# Side-chain swaps in a minibinder against an Agaricales oxidoreductase

The target is an NADP-dependent oxidoreductase domain-containing protein from Agaricales.

Target sequence: MSAFAPAPPPPTKLGVYRTLSPRAGVHVSPLCLGAMSIGDKWSDFMGSMDKESSFKLLDAYFDMGGNFIDTANNYQDETSEEFIGEWAEKRGVRDQLFIATKYTTLYKRADPAIKQKVQFVGNNIKSMTLSVEASLKKLRTTYIDLFYVHWWDWDTSIEEVMDGLHNLVVQGKVLYLVRVRF

Starting minibinder: DDEDEEIEYFEETVNEFLEILKKFPGPIEIFLLLPNDDSPWPRLLEIEVSKDSTEEDIEERIEEVLEEAN

Binding was never measured, and every structure and outcome described here is a computed prediction.

## Leu34→Tyr and Pro35→Lys

Together, Leu34→Tyr and Pro35→Lys push predicted binding upward. Both original residues, where the binder's first strand runs into a loop, only graze the target's Arg18. Tyr34 finds no lasting partner, whereas Lys35 hydrogen-bonds to the target's Thr19, including its backbone. A flexible polar residue plausibly suits this loop better than proline, although neither swap is tested alone. Both are carried forward.

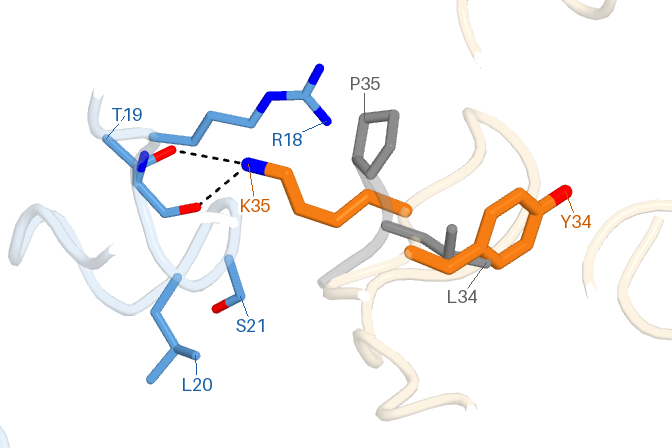
Pro35→Lys and Leu34→Tyr near the target's Arg18, Thr19, Leu20 and Ser21, with old side chains gray, new ones orange and target residues blue. In every panel, a dashed line is a polar contact in that particular model; the description keeps to bonds found in a majority of the models.

## Tyr9→Val and Leu32→Pro

The computed result for Tyr9→Val with Leu32→Pro is far weaker binding than for the best design so far, with no reliable placement on the target. Valine removes the ring by which the binder's helix rests against the target's Arg18 and Pro30. The binder's Leu32 makes little contact, but proline lacks a backbone NH and may distort the strand that pairs with the target. Both swaps are dropped.

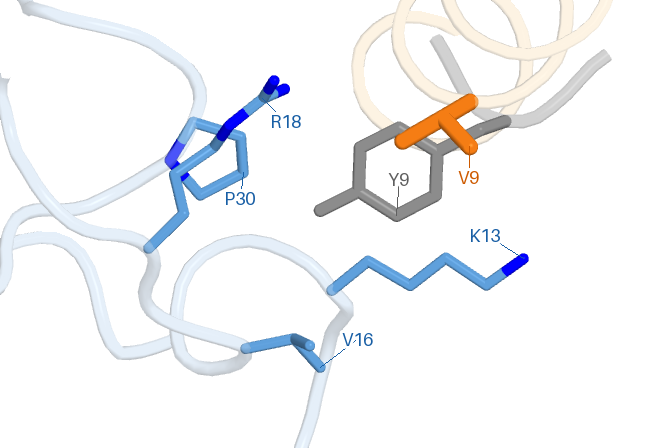
Tyr9→Val beside the target's Lys13, Val16, Arg18 and Pro30.

## Pro25→Ala, Glu29→Arg and Leu32→Lys

These swaps raise a flag for a large predicted loss of affinity and are discarded. The candidate has no trustworthy bound structure. Beforehand, the binder's Pro25 lies against the target's Met49, and its Glu29 forms a backbone hydrogen bond with the target's Gly34. Added positive charge or the loss of a greasy residue at position 32 might unsettle this strand, but the cause cannot be isolated.

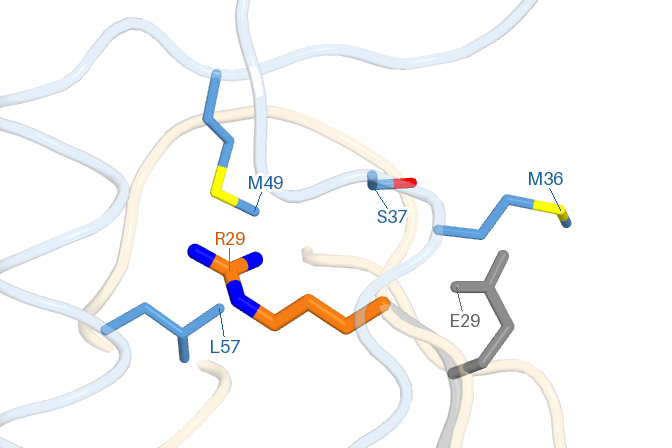
Glu29→Arg, laid onto the earlier design's pose, near the target's Met36, Ser37, Met49 and Leu57.

## Pro25→Gly, Phe31→Glu and Pro42→Ile

In essence, this trio leaves predicted binding where it was, and it is not adopted. The binder's Gly25 loses the target's Met49. Its Glu31 preserves the backbone bond to the target's Cys32, but gives up Gly34 and Phe182 and brings a negative charge close to Asp70. Meanwhile, the binder's Ile42 nestles among the target's Leu20, Val178 and Val180 and adds a backbone bond to Arg179. That hydrophobic fit may offset the losses.

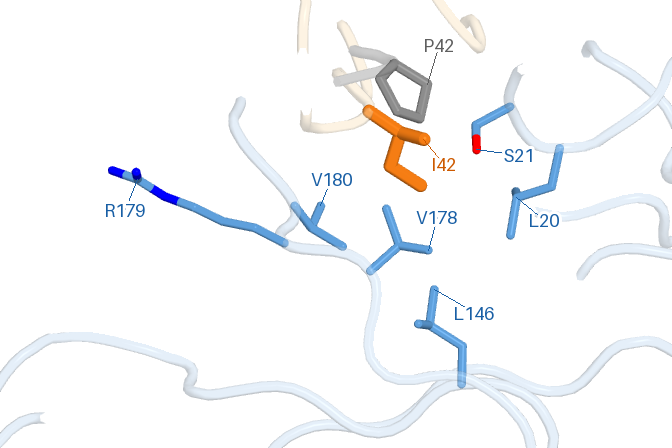
Pro42→Ile among the target's Leu20, Ser21, Leu146, Val178, Arg179 and Val180.

## Tyr9→Arg, Leu21→Glu and Phe24→Arg

Binding is computed to be much weaker with these swaps, and no dependable complex emerges. The binder loses the rings that meet the target's Arg18 and Pro30 (position 9) and Lys56 and Leu57 (position 24), along with a helix leucine that brushes Leu57. Charged replacements probably suit these patches poorly, particularly arginines facing basic residues. None is kept.

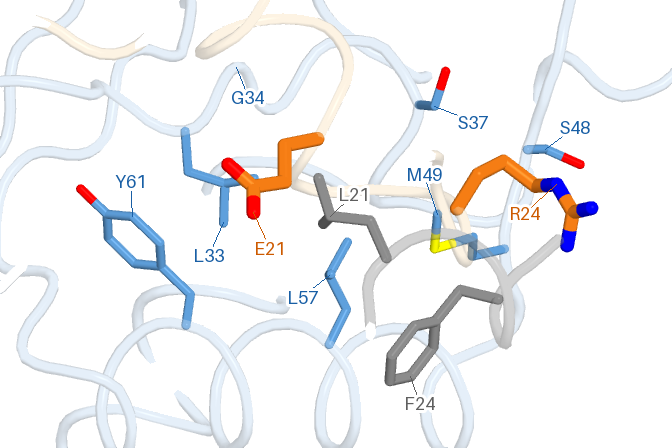
Phe24→Arg and Leu21→Glu, laid onto the earlier design's pose, near the target's Leu33, Met49, Leu57 and Tyr61.

## Leu33→Phe, Pro42→Gln and Leu44→Lys

A steep predicted drop in affinity marks this candidate, which is set aside. The binder's Phe33 trades the target's Leu20 and Pro30 side-chain contacts for Cys32 and Phe68, and its Gln42 disengages. In the binder's second strand, Leu44 had rested against the target's Phe68, Val180 and Phe182. Lysine instead forms a salt bridge with the target's Asp70 and a hydrogen bond with Tyr148, uncomfortably close to Lys102. These polar contacts seem a poor exchange for hydrophobic burial and the lost backbone pairing with the target's Arg181.

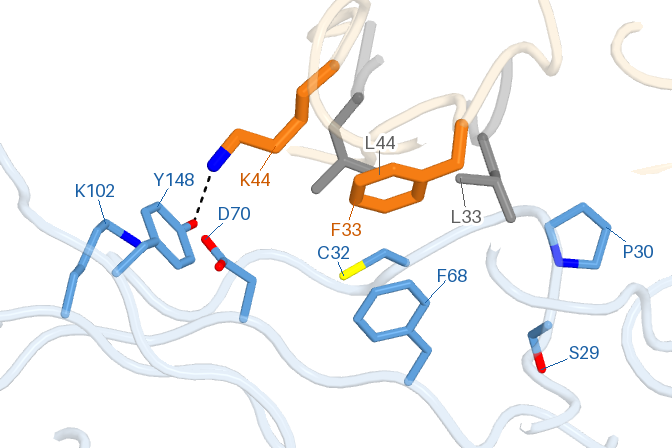
Leu33→Phe and Leu44→Lys near the target's Pro30, Cys32, Phe68, Asp70, Lys102 and Tyr148.

## Ile30→Gln and Leu33→Gln

Ile30→Gln with Leu33→Gln sends predicted binding sharply downward, leaving the binder's position uncertain. In the binder's first strand, Ile30 skims the target's Leu31 to Gly34, while Leu33 sits against the target's Leu20 and Pro30. Polar amides probably pay a price for leaving water in such nonpolar surroundings, and the binder's own fold may also suffer. Neither swap is retained.

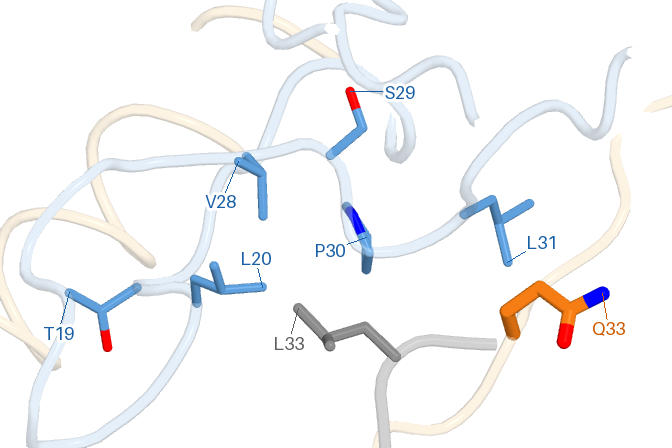
Leu33→Gln, laid onto the earlier design's pose, near the target's Leu20, Val28, Pro30 and Leu31.

## Phe10→Leu and Val14→Phe

For Phe10→Leu with Val14→Phe, the computation shows essentially unaltered binding. On the binder's helix, Leu10 hardly reaches the target's Pro30 and Leu31, which the ring had covered, while Phe14 keeps valine's contact with that leucine. The binder's Ile30 also settles against the target's Leu31 and Leu33. This patch appears to tolerate some redistribution of hydrophobic bulk. The best design so far stands.

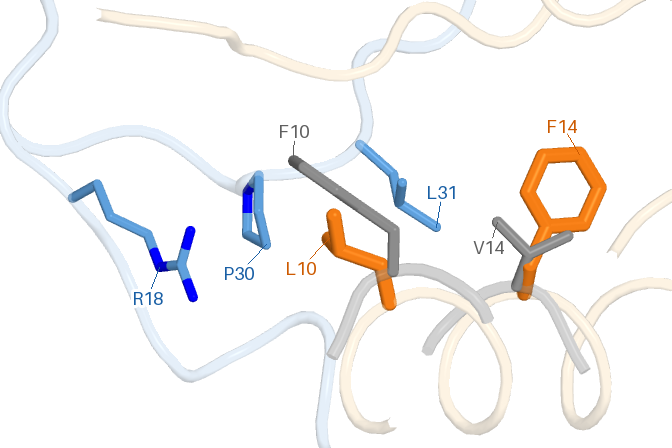
Phe10→Leu and Val14→Phe beside the target's Arg18, Pro30 and Leu31.

## Glu16→Gln, Phe17→His and Pro25→Met

This combination is flagged for a major predicted affinity loss and goes no further. The binder's Gln16 loses glutamate's hydrogen bond to the backbone of the target's Lys13. Its His17 retains the target's Leu14 and Met64 and hydrogen-bonds to Thr12, but leaves Tyr61; the smaller, more polar ring may fill this hydrophobic site less well. The binder's Met25 loses proline's contact with the target's Met49.

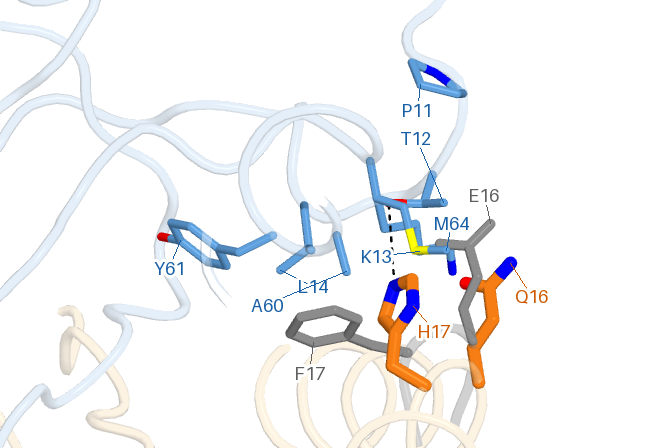
Phe17→His and Glu16→Gln near the target's Thr12, Lys13, Leu14, Tyr61 and Met64.

## Glu16→His and Phe24→Tyr

Glu16→His and Phe24→Tyr move predicted binding downward and are not kept. The binder's His16 touches the target's Thr12 in place of Lys13 and Met64. Its Tyr24 looks well accommodated, leaving the target's Lys56 but meeting Met49 and Ser53 and hydrogen-bonding to the Leu57 backbone. The cost may lie in the lost bonds from the binder's Glu16 to the target's Lys13 and from its Lys35 to Thr19.

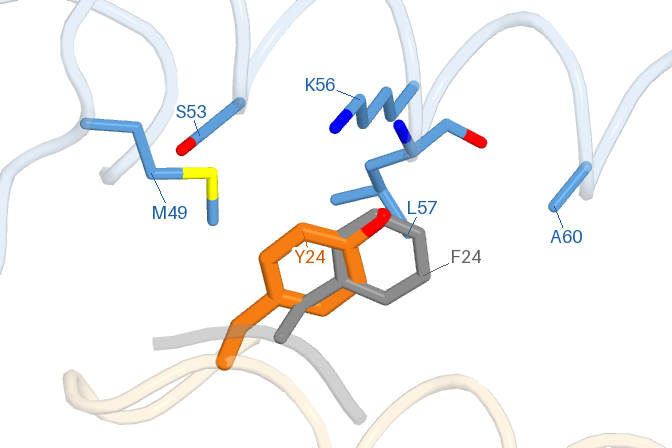
Phe24→Tyr beside the target's Met49, Ser53, Lys56, Leu57 and Ala60.

## Glu12→Ser and Val14→Tyr

The computed outcome of Glu12→Ser with Val14→Tyr is far weaker binding, so both are dropped. On the binder's helix, Ser12 offers the target's Lys13 a hydrogen bond where glutamate supplied a salt bridge. The binder's Tyr14 still contacts the target's Leu31. Since phenylalanine was tolerated there in another combination, the lost charge or the added hydroxyl seems a likelier cause than ring size.

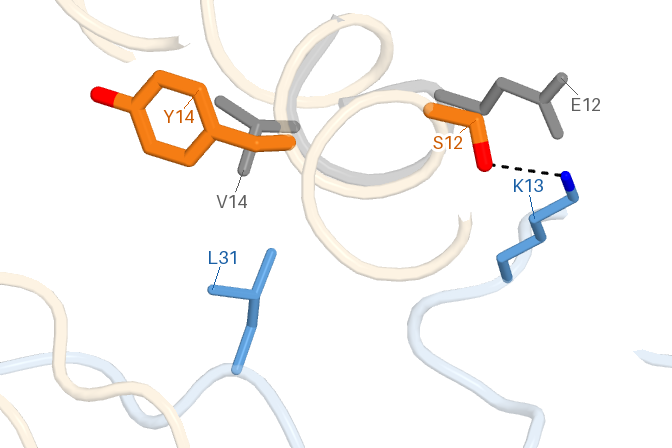
Glu12→Ser and Val14→Tyr beside the target's Lys13 and Leu31.

## Glu29→Tyr, Trp41→Asn and Arg43→Glu

These swaps register as probably neutral for predicted affinity and are not carried forward. The binder's Tyr29 keeps its backbone bond to the target's Gly34 and adds contact with Met36 and Ser37. Its Asn41 still touches the target's Arg179, and its Glu43 removes a like-charge pairing with Arg181. The contacts do not explain why these apparent gains bring no benefit.

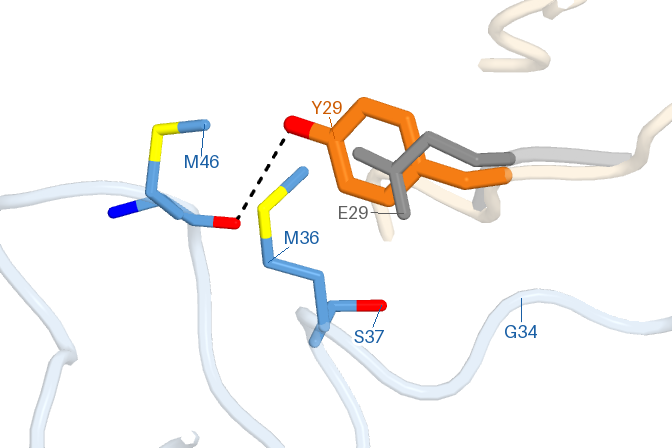
Glu29→Tyr near the target's Gly34, Met36, Ser37 and Met46.

## Phe24→Met and Phe31→Val

Phe24→Met with Phe31→Val drives predicted binding far downward, and neither is adopted. The binder's Met24 keeps the target's Leu57 and exchanges Lys56 for Met49. Its Val31 holds Cys32 but falls short of the target's Gly34 and Phe182, and the binder's Pro42 and Leu44 lose their backbone bonds to the target's Arg181. That wider loosening may matter, because losing the ring at position 31 was tolerated earlier, alongside Pro42→Ile, when those bonds survived.

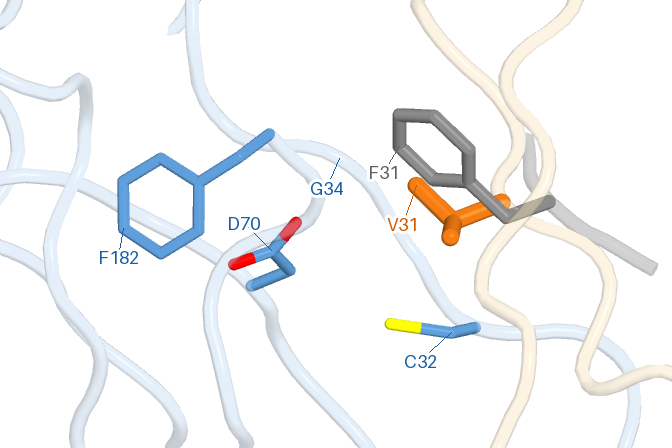
Phe31→Val beside the target's Cys32, Gly34, Asp70 and Phe182.

## Glu6→Asp and Pro27→Met

Weaker binding is computed for Glu6→Asp with Pro27→Met, and the pair is discarded. The binder's Asp6 keeps the salt bridge to the target's Arg18, and its Met27 keeps the backbone hydrogen bond to Ser37. These local contacts do not account for the decline. A small shift may be responsible, since the binder's Tyr9 and Phe10 leave the target's Arg18 and Leu31, respectively.

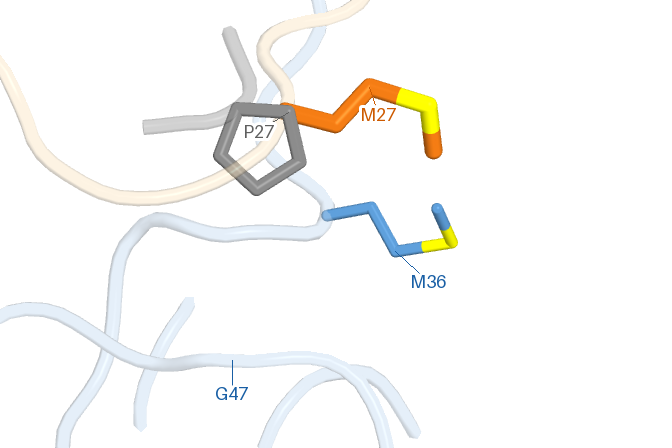
Pro27→Met near the target's Met36 and Gly47.

## Glu6→Asp, Phe10→Leu and Glu16→His

The flag on these helix swaps is a predicted affinity loss, and none is retained. The binder's Asp6 again pairs with the target's Arg18, but its Leu10 only skims Pro30 and Leu31, and its His16 loses the bond to the target's Lys13 backbone. Every candidate that replaces the binder's Glu16 has fared worse, which suggests, without isolating it, a role for that glutamate.

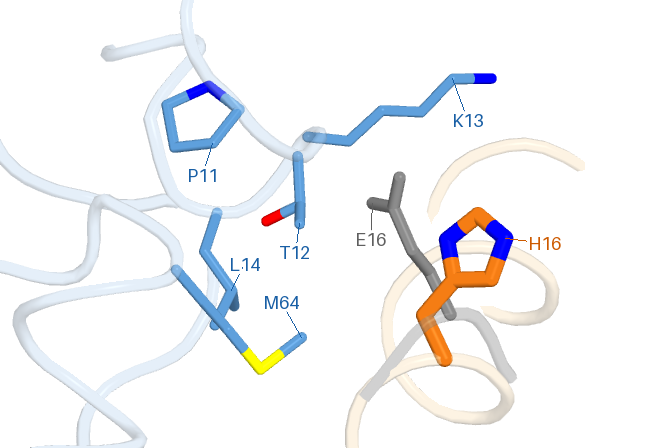
Glu16→His near the target's Pro11, Thr12, Lys13, Leu14 and Met64.

## Tyr9→Phe, Gly26→Val and Glu29→Gln

Tyr9→Phe, Gly26→Val and Glu29→Gln together push predicted binding upward. Without the hydroxyl, the binder's ring at position 9 adds the target's Lys13 and Val16 to Arg18 and Pro30. In the binder's loop, Val26 lies against the target's Gly47 and Met49, where glycine made only glancing contact with Gly47. The binder's Gln29 preserves the backbone bond to the target's Gly34. Broader nonpolar contact is a plausible explanation, though the credit cannot be divided. All three join the best design so far.

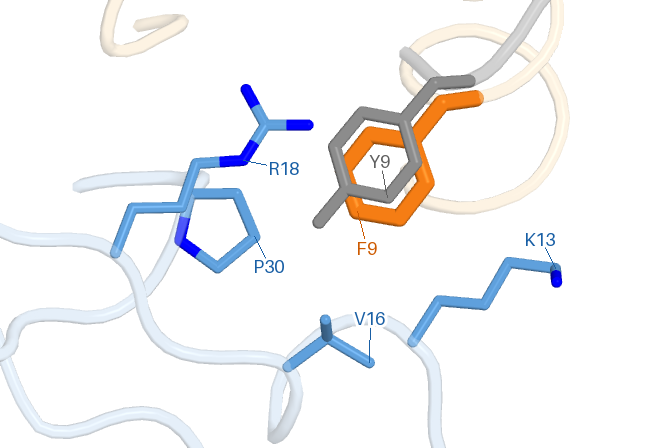
Tyr9→Phe among the target's Lys13, Val16, Arg18 and Pro30.

## Leu33→Met and Arg43→Tyr

Computed binding is about the same with Leu33→Met and Arg43→Tyr, so neither is taken up. The binder's Met33 keeps the target's Leu20 and Pro30 and extends to Arg18, Val28 and Phe68. Its Tyr43 meets the target's Arg181 without charge repulsion, while its Phe9 loses the target's Arg18. More contacts evidently need not mean tighter predicted binding.

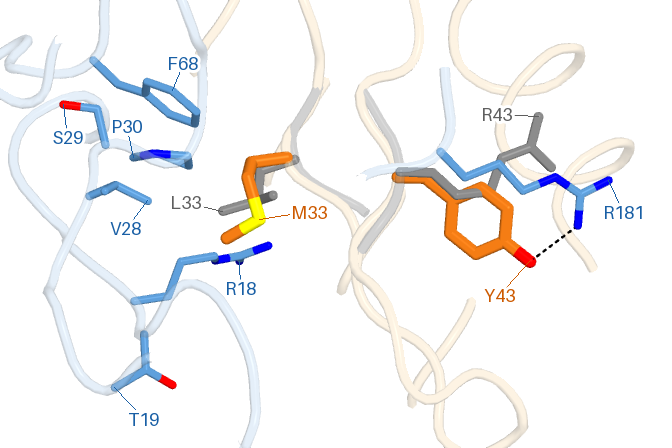
Leu33→Met and Arg43→Tyr near the target's Arg18, Val28, Pro30, Phe68 and Arg181.

## The resulting design

The best design overall carries Tyr9→Phe, Gly26→Val, Glu29→Gln, Leu34→Tyr and Pro35→Lys. It is predicted to bind better than the starting design, with a confidently modelled interface.

Final sequence: DDEDEEIEFFEETVNEFLEILKKFPVPIQIFLLYKNDDSPWPRLLEIEVSKDSTEEDIEERIEEVLEEAN

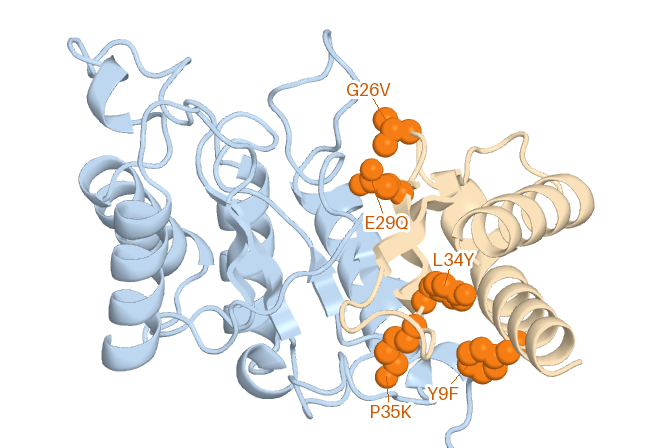
The whole final complex, with the target pale blue, the binder pale orange and side chains that differ from the start as orange spheres.

## What this target wants from a binder

The predictions favor a hydrophobic helix face supported by backbone pairing. Binder positions 29, 31 and 33 bond to the target's Gly34, Cys32 and Pro30, and positions 42 and 44 to its Arg181. Because swaps were always combined, preferences at single positions remain inferences.

On the binder, the favored side chains are phenylalanines at 9, 17 and 24, facing the target's Pro30, Tyr61 and Leu57, respectively, and nonpolar residues at 10 and 14 over its Leu31. Binder position 31 is safest as phenylalanine, 33 as leucine or methionine, and 44 as leucine. Valine at 26 covers the target's Met49. The favored polar contacts come from the binder's Glu6, Glu12 and Glu16, facing the target's Arg18 and Lys13, and from its Lys35, facing Thr19.

The predictions argue against charged or polar replacements at the binder's hydrophobic positions 9, 17, 24, 30, 33 and 44, against proline or lysine at 32, and against removing the glutamates near the target's Lys13. Binder positions 41 and 43 appear more permissive.